# An antibody Fv against a bacterial RNA-binding S4 domain-containing protein

Target (residues written without a prefix): MSRLYNVDFLPQRHGDTEFIELLRAMIKLDQFLKLMGVAATGGQAKVMIQGGEVEVNGELETRRKRQLAEGDKVTVDGQTFEVNYDELNDD

Starting Fv (heavy chain H: and light chain L:, each numbered sequentially): VH: QVQLVQSGAEVKKPGASVKVSCKAFGYTSTDYMIHWVRQAPGQGLEWVGWILHDSPVTNYAQKFQGRVTMTRDTSISTAYMELSRLRSDDTAVYYCARLDLESPSPHAMAYWGQGTMVTVSS VL: DIQMTQSPSSVSASVGDRVTIACRASQSISNHLNWYQQRPGKAPQLLIYAASSLQSGVPSRFSGSGSGTDFTLTINSLQPEDFATYYCQQSYTKSPTFGGGTKLEIK

Predicted complex (target, then binder):
């Protein structure tokens, strides 16, 4: 998990590779549910999210590809998980 | 060019069941749900429930729990709503409406079928 | 369930008037409020989503405002085709609810 999920990394006038990586840096909701072990598969994550079982920052979220920022709180089945990129980038 | 086409009007006796269909046309995505909303003559809109297109996950209003069943046949892009043990106060126009799940827009019912009149009388 | 209360239940107005319709939620719903127009004999049509965002194809004389519990729909310079019933609907929870409707009639 040493991939660059750091939201502090902003676009700069650099090579196209760095800009593309920044655009892909933020973890998506379905990926987060799998990483945290809440969903075993992408299909399970899809059904949970689209079925209205997931909230982000206390509000219903049905988009699987919702990008999550540092400090976002994801609630599933009464359990709340905070997005912490230091933990996601843990060596 | 999203379009929802519903089955024709139904006349039923109390105690019977009715099954209304809603066929979807013009789609490129399967990430949607179908809501069912009814309207008794001269009355407001009443949410009945929804079903996901890609899986048989449903959510029903408490008022209809135990009497409504929503299903779908993905091979023909058709959703169904079945209401059982009908009574005269179930007389209404029943609408299907589509909600896209991956839109950045809030959860709004952007596309509606033409409605199906269900009349329950002795 | 979140209850949605609309007022007034009906309003009479003339072409060219400004009309304001209110919607109140029984609890905070942030900006997760949608407005629908239903012309006589027709299915509802989405006008406004997220309290204030105009749906594609909706004339700019329609506007929405509010957040939390109190919301309004405003029609500037009423046109003959605006005769309809207007419904608010919360999308804050996975079990949406509608207001009771406001019927707009010509004076």
């Amino acid at each position: 998990m040493s991939r660059l999920y750091n939201v502090d990394f902003l676009p700069q006038r650099h090579g196209d590779t760095e800009f593309i990586e920044l655009l892909r840096a933020m973890i998506k909701l379905d990926q987060f549910l799998k990483l945290m072990g809440v969903a075993a598969t992408g299909g399970q994550a899809k059904v949970m999210i689209q079925g209205g079982e997931v909230e982000v920052n206390g509000e219903l979220e049905t988009r699987r590809k919702r990008q999550l920022a540092e400090g976002d709180k994801v609630t599933v089945d009464g359990q709340t998980f905070e997005v912490n990129y230091d933990e996601l980038n843990d060596d | 060019q999203v379009q929802l086409v519903q089955s024709g009007a139904e006349v039923k006796k109390p105690g019977a069941s009715v099954k209304v269909s809603c066929k979807a046309f013009g789609y490129t995505s399967t990430d949607y749900m179908i809501h069912w909303v009814r309207q008794a003559p001269g009355q407001g809109l009443e949410w009945v429930g929804w079903i996901l297109h890609d899986s048989p996950v449903t959510n029903y209003a408490q008022k209809f729990q135990g009497r409504v069943t929503m299903t779908r046949d993905t091979s023909i892009s058709t959703a169904y709503m079945e209401l059982s043990r009908l009574r005269s106060d179930d007389t209404a126009v029943y609408y299907c409406a589509r909600l896209d799940l991956e839109s950045p827009s809030p959860h709004a019912m952007a596309y509606w079928g033409q409605g199906t009149m269900v009349t329950v009388s002795s | 369930d979140i209850q949605m209360t609309q007022s007034p239940s009906s309003v009479s107005a003339s072409v060219g008037d400004r009309v304001t319709i209110a919607c109140r939620a029984s609890q905070s719903i942030s900006n997760h409020l949608n407005w629908y127009q239903q012309r006589p004999g027709k299915a509802p049509q989405l006008l406004i989503y997220a309290a204030s965002s105009l749906q594609s194809g909706v004339p700019s004389r329609f506007s929405g405002s509010g957040s939390g519990t109190d919301f309004t729909l405003t029609i500037n310079s009423l046109q003959p085709e605006d005769f309809a019933t207007y419904y608010c609907q919360q999308s804050y929870t996975k079990s949406p609810t509608f207001g009771g409707g406001t019927k707009l009639e010509i004076k």

All structures and effects described here came from computational prediction and may not match real binding.

## CDR-H3 and the light chain along the target loop

Variant 1 combined H:L101S and L:T93M. H:L101 had rested against Q50 and T62, with a backbone hydrogen bond to T62, while L:T93 had grazed L60. Mut H:L101S + L:T93M | predicted affinity flag: sharply DOWN. No reliable pose emerged. Serine may have been too small to replace the leucine's packing, though neither swap was tested alone.

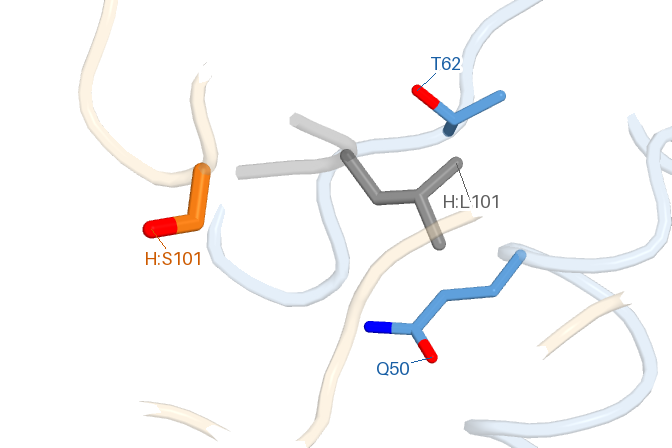
H:L101S overlaid on the baseline pose near Q50 and T62, with the old side chain gray, the new one orange and target residues blue. Here and below, any dashes link polar atoms that lie close in one sampled model; a bond that most other predictions lack is treated as absent in the text.

Variant 2 paired H:E102D with L:K94H. H:E102 had lain along R63 and R64, hydrogen-bonding to Q50 and the R64 backbone, and L:K94 had touched G52. There was reason to expect much weaker binding from this pair. The complex could not be placed confidently. Aspartate keeps the charge but is one carbon shorter, so lost reach was a possible cause.

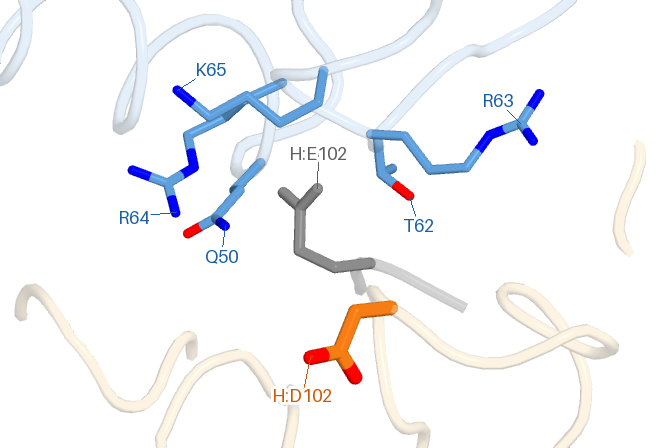
H:E102D overlaid on the baseline pose, with Q50, T62, R63, R64 and K65.

Variant 3 carried H:L101M and L:H32R, replacing the leucine on Q50 and T62 and a CDR-L1 histidine that had packed against and hydrogen-bonded to E59. Relative to the baseline, the modelled interaction was far weaker. The pose was uncertain, but two long, flexible side chains may have fitted less well than the compact originals.

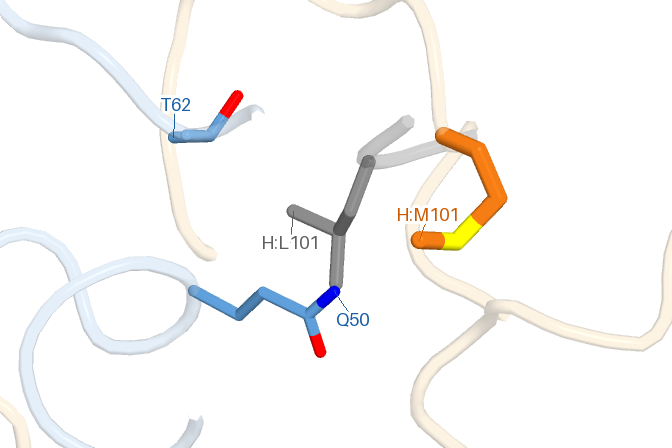
H:L101M beside Q50 and T62.

Variant 4 introduced H:S103L and H:H107Q. H:S103 had brushed R63, and H:H107 had sat against L60 and T62, hydrogen-bonding to the latter. With both swaps present, the binder's hold was predicted to loosen greatly. No dependable pose remained. Leucine might have crowded the CDR-H3 turn, or the histidine's contacts might have been missed.

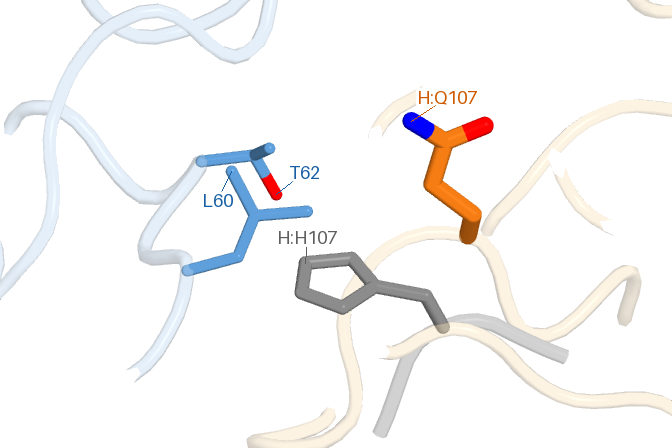
H:H107Q beside L60 and T62.

Variant 5 joined H:L101F to H:H107Q, changing both the leucine on Q50 and T62 and the histidine on L60 and T62. Mut H:L101F + H:H107Q | predicted affinity flag: sharply UP. This became the baseline.

H:F101 covered Q50 and T62, H:Q107 hydrogen-bonded to the L60 backbone, and L:K94 gained a salt bridge with E53. H:D31 and H:E102 lost their bonds to Q50, and H:E102 came away from R63. The broad aromatic ring plausibly packed well enough to outweigh these losses. Since H:H107Q had also appeared in variant 4, glutamine was no guarantee of improvement.

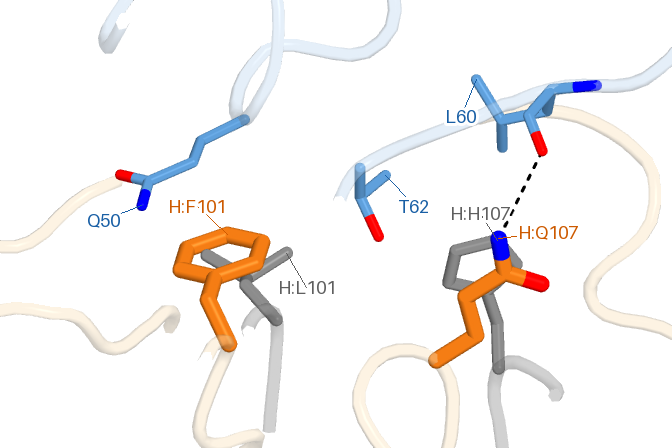
H:L101F and H:H107Q with Q50, L60 and T62.

## The light chain at E59 and the heavy-chain loops

Variant 6 combined H:M33R in CDR-H1 with L:H32K. The methionine had only skimmed Q50, whereas the histidine had hydrogen-bonded to E59. The prediction gave reason to expect weaker binding. H:R33 reached the Q50 backbone with a hydrogen bond, but L:K32 hardly met E59. A positive charge apparently did not substitute for a well-placed hydrogen bond.

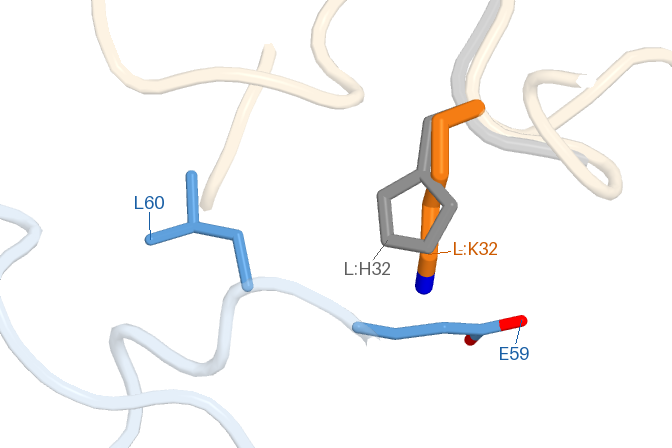
L:H32K beside E59 and L60.

Variant 7 changed CDR-L3 through L:Y92F and L:T93M. The tyrosine had lightly touched G58, E59 and L60, and the threonine had grazed L60. Against the baseline, the computed interaction was weaker. The same faint contacts persisted and did not explain the decline.

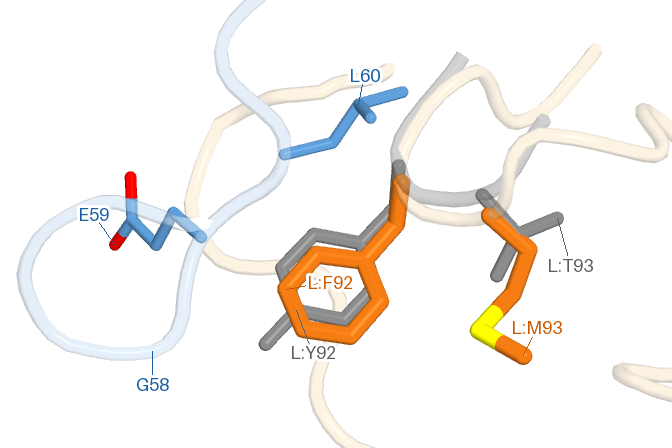
L:Y92F and L:T93M with G58, E59 and L60.

Variant 8 paired H:A110D, at a CDR-H3 position without stable target contact, with L:H32K at the histidine bonded to E59. With these swaps in place, the hold was expected to loosen. H:D110 made no lasting contact, L:K32 only brushed E59, and the salt bridge from L:K94 to E53 disappeared. The weakened light-chain contacts were a plausible cause.

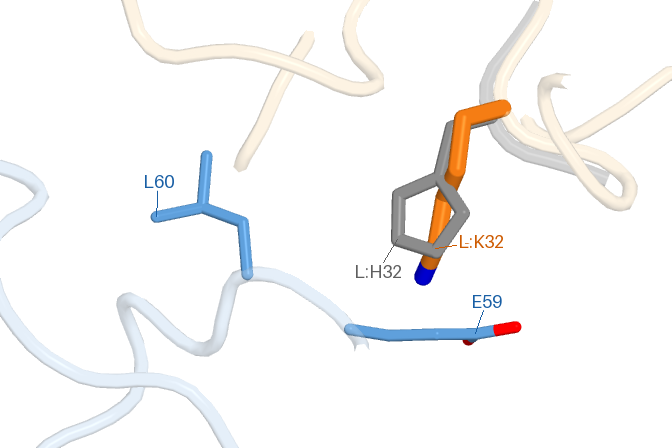
L:H32K with target residues E59 and L60.

Variant 9 combined L:H32K with H:D100E, replacing the same E59 partner and an aspartate that had no persistent target contact. Mut H:D100E + L:H32K | predicted affinity flag: roughly FLAT. Variant 5 remained the baseline. The histidine's hydrogen bond was again lost and H:E100 did not engage the target, but L:Y92 settled against E59. That packing, or an indirect effect of the glutamate, may have offset the loss.

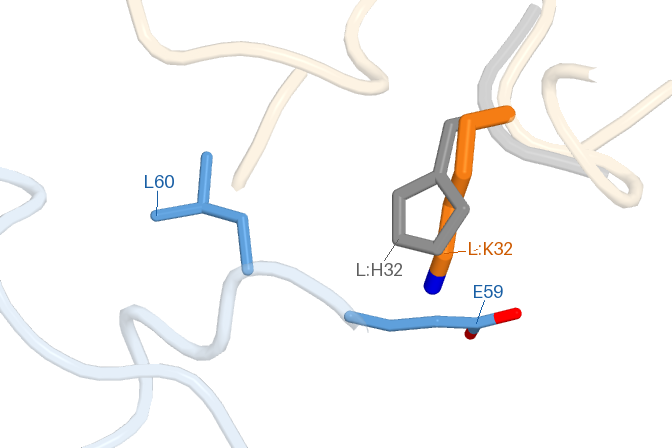
L:H32K near E59 and L60.

## The heavy-chain loops around Q50 and R63

Variant 10 carried H:L52D and L:T93A. H:L52 in CDR-H2 had leaned on Q50 in the target helix, and L:T93 had made glancing contact with L60. There was reason to expect far weaker binding. No trustworthy pose was found. Burying a carboxylate where leucine had packed was probably costly, although the light-chain swap could have contributed.

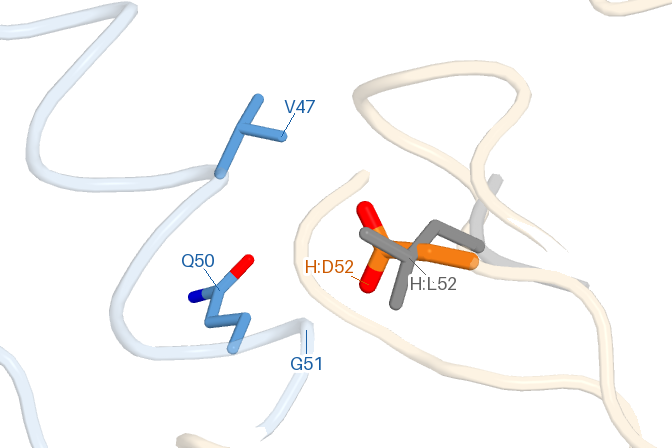
H:L52D overlaid on the baseline pose, with V47, Q50 and G51.

Variant 11 introduced H:F101L, H:P104E and H:P106S. The phenylalanine had covered Q50 and T62, H:P104 had made a backbone hydrogen bond to R63, and H:P106 had packed against that arginine. Relative to the baseline, the predicted interaction was weaker.

H:L101 retained only Q50 and H:E104 lost steady contact, while H:S106 still met R63. H:D31 gained a hydrogen bond to Q50 and a salt bridge with R64, and H:E102 returned to R63. These gains apparently could not make up for a smaller side chain at H:101 and the removal of two loop-stiffening prolines.

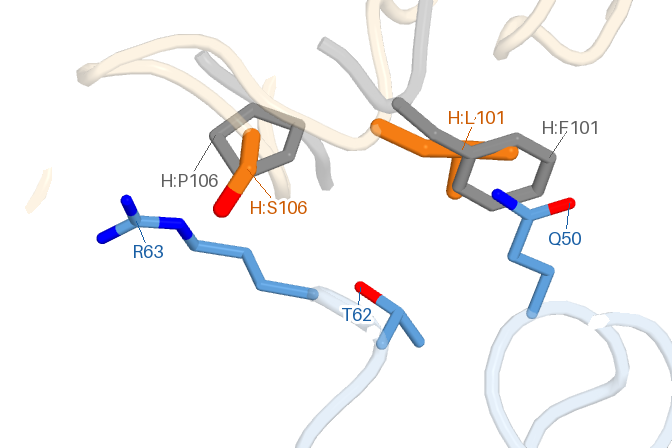
H:F101L and H:P106S with Q50, T62 and R63.

Variant 12 paired H:S55P, at a serine just touching V47, with H:F101V, at the ring on Q50 and T62. Given both swaps, the modelled hold loosened greatly. The pose was unresolved. Short, branched valine may have failed to span the two target residues, and proline may have distorted CDR-H2.

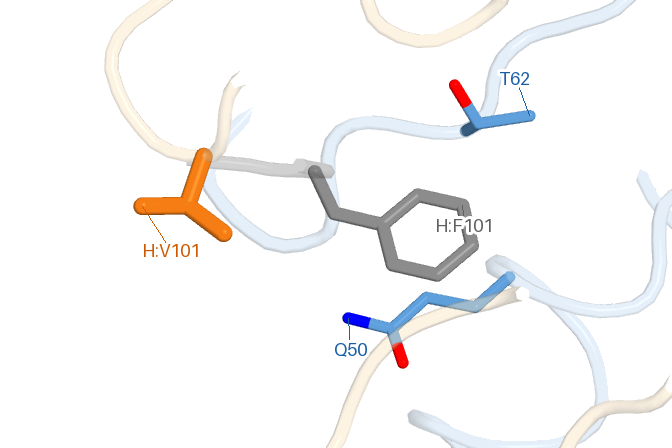
H:F101V overlaid on the baseline pose beside Q50 and T62.

Variant 13 brought together H:M33R, H:D100E and L:H32K. The old residues had, respectively, skimmed Q50, made no stable contact and hydrogen-bonded to E59. Mut H:M33R + H:D100E + L:H32K | predicted affinity flag: sharply DOWN. There was no reliable pose to explain the drop. Only H:M33R separated this from variant 9, suggesting that arginine was poorly tolerated in this combination.

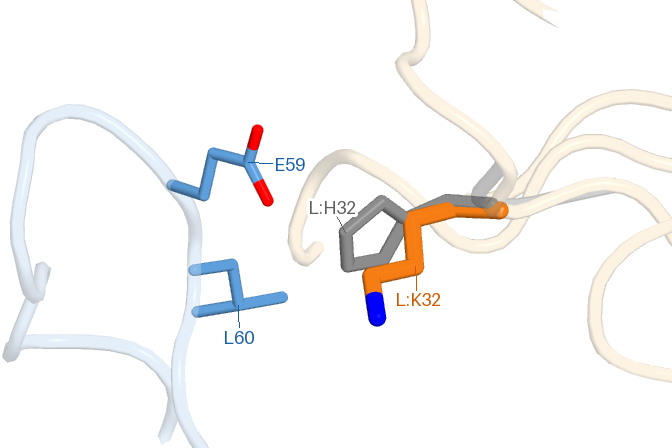
L:H32K overlaid on the baseline pose beside E59 and L60.

Variant 14 combined H:M33R, H:S103G and H:A110D. H:M33 had grazed Q50, H:S103 had grazed R63, and H:A110 had lacked a steady target partner. There was reason to expect stronger binding, and all three swaps entered the baseline.

H:R33 hydrogen-bonded to the Q50 backbone, and the H:G103 backbone bonded to R63, while H:D110 stayed unengaged. H:T30 gained a hydrogen bond to K46, and H:D31 gained one to Q50 plus a salt bridge with R64. L:K94 lost its bridge to E53. Glycine may have allowed a more favorable turn. The other two swaps had previously appeared only alongside L:H32K, so keeping that histidine may also have mattered.

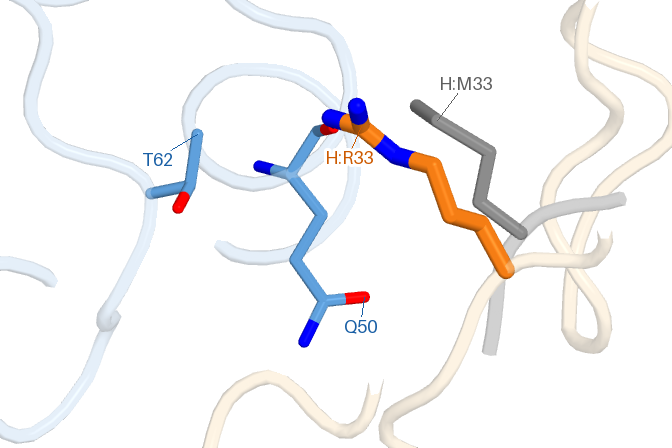
H:M33R with Q50 and T62.

## CDR-H3 and the CDR-L1 edge

Variant 15 carried H:F101N and L:S30Y. The phenylalanine had lain on Q50 and T62, and the serine had hydrogen-bonded to E59. Compared with the baseline, the computed interaction was far weaker. H:N101 kept both packing partners and added a hydrogen bond to T62, and H:E102 regained R63. L:Y30 rested against E59 without the serine's bond, while L:Y92 lost its packing there. The new contacts probably did not repay the loss of the H:F101 ring and the disruption around E59.

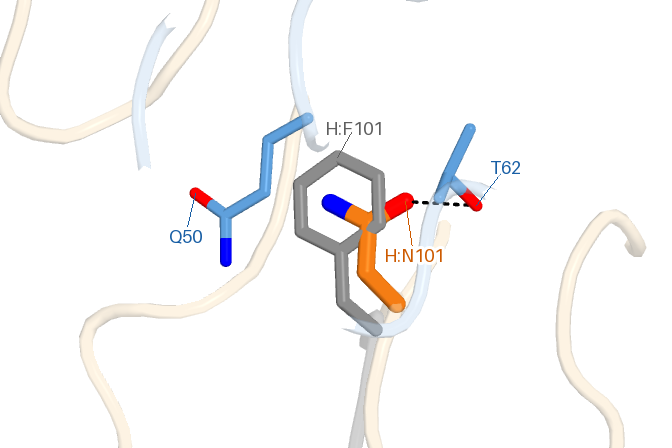
H:F101N beside Q50 and T62.

Variant 16 introduced H:L99N and H:D100E at the start of CDR-H3, where neither old residue had steadily touched the target. Provided both swaps were present, the hold was predicted to tighten, and both were kept. The new residues also lacked stable target contacts, but nearby H:E102 packed against R63 and hydrogen-bonded to the K65 backbone. The benefit was probably indirect, through the shape of the loop.

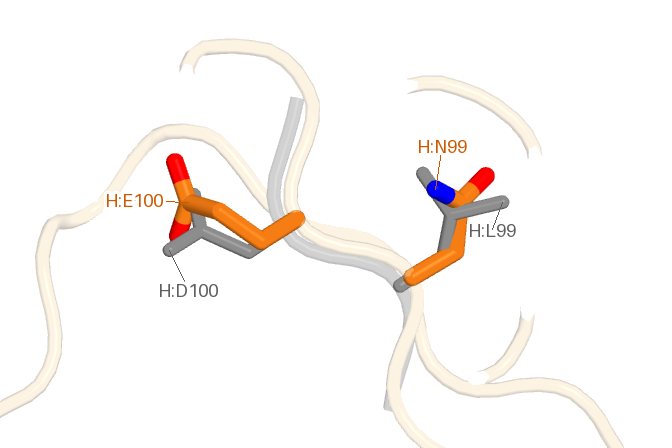
H:L99N and H:D100E, with no target residue close enough to be drawn.

## The whole interface

Variant 16 was the best design overall, with a confidently modelled interface and far better predicted binding than the start. It carried H:M33R, H:L99N, H:D100E, H:L101F, H:S103G, H:H107Q and H:A110D, with the light chain unchanged.

Final Fv: VH: QVQLVQSGAEVKKPGASVKVSCKAFGYTSTDYRIHWVRQAPGQGLEWVGWILHDSPVTNYAQKFQGRVTMTRDTSISTAYMELSRLRSDDTAVYYCARNEFEGPSPQAMDYWGQGTMVTVSS VL: DIQMTQSPSSVSASVGDRVTIACRASQSISNHLNWYQQRPGKAPQLLIYAASSLQSGVPSRFSGSGSGTDFTLTINSLQPEDFATYYCQQSYTKSPTFGGGTKLEIK

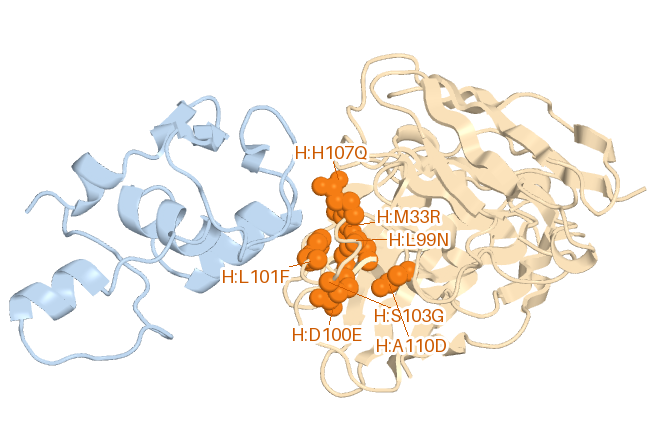
The final complex, with the target pale blue, the binder pale orange and side chains that differ from the start as orange spheres.

The predictions favored a hydrophobic center: an aromatic H:F101 across Q50 and T62, H:L52 against Q50, and H:W50 against G51. Around it, acidic side chains met the target's basic residues. H:D31 bridged K46 and R64, H:D54 paired with K46, and the long H:E102 reached the backbone of R64 and K65. Neutral polar groups supplied further hydrogen bonds, from H:T30 to K46, H:Q107 to the L60 backbone, and L:S30 and L:H32 to E59. The favored CDR-H3 also had glycine at H:103, prolines at H:104 and H:106, and H:N99 with H:E100 behind the contact surface.

Because swaps always came in groups, the cautions remained tentative. The predictions generally disfavored designs with smaller, polar or flexible replacements at H:101, a charge at H:52, a shortened acid at H:102, bulk at H:103 or L:30, or a long basic side chain in place of the histidine that held E59.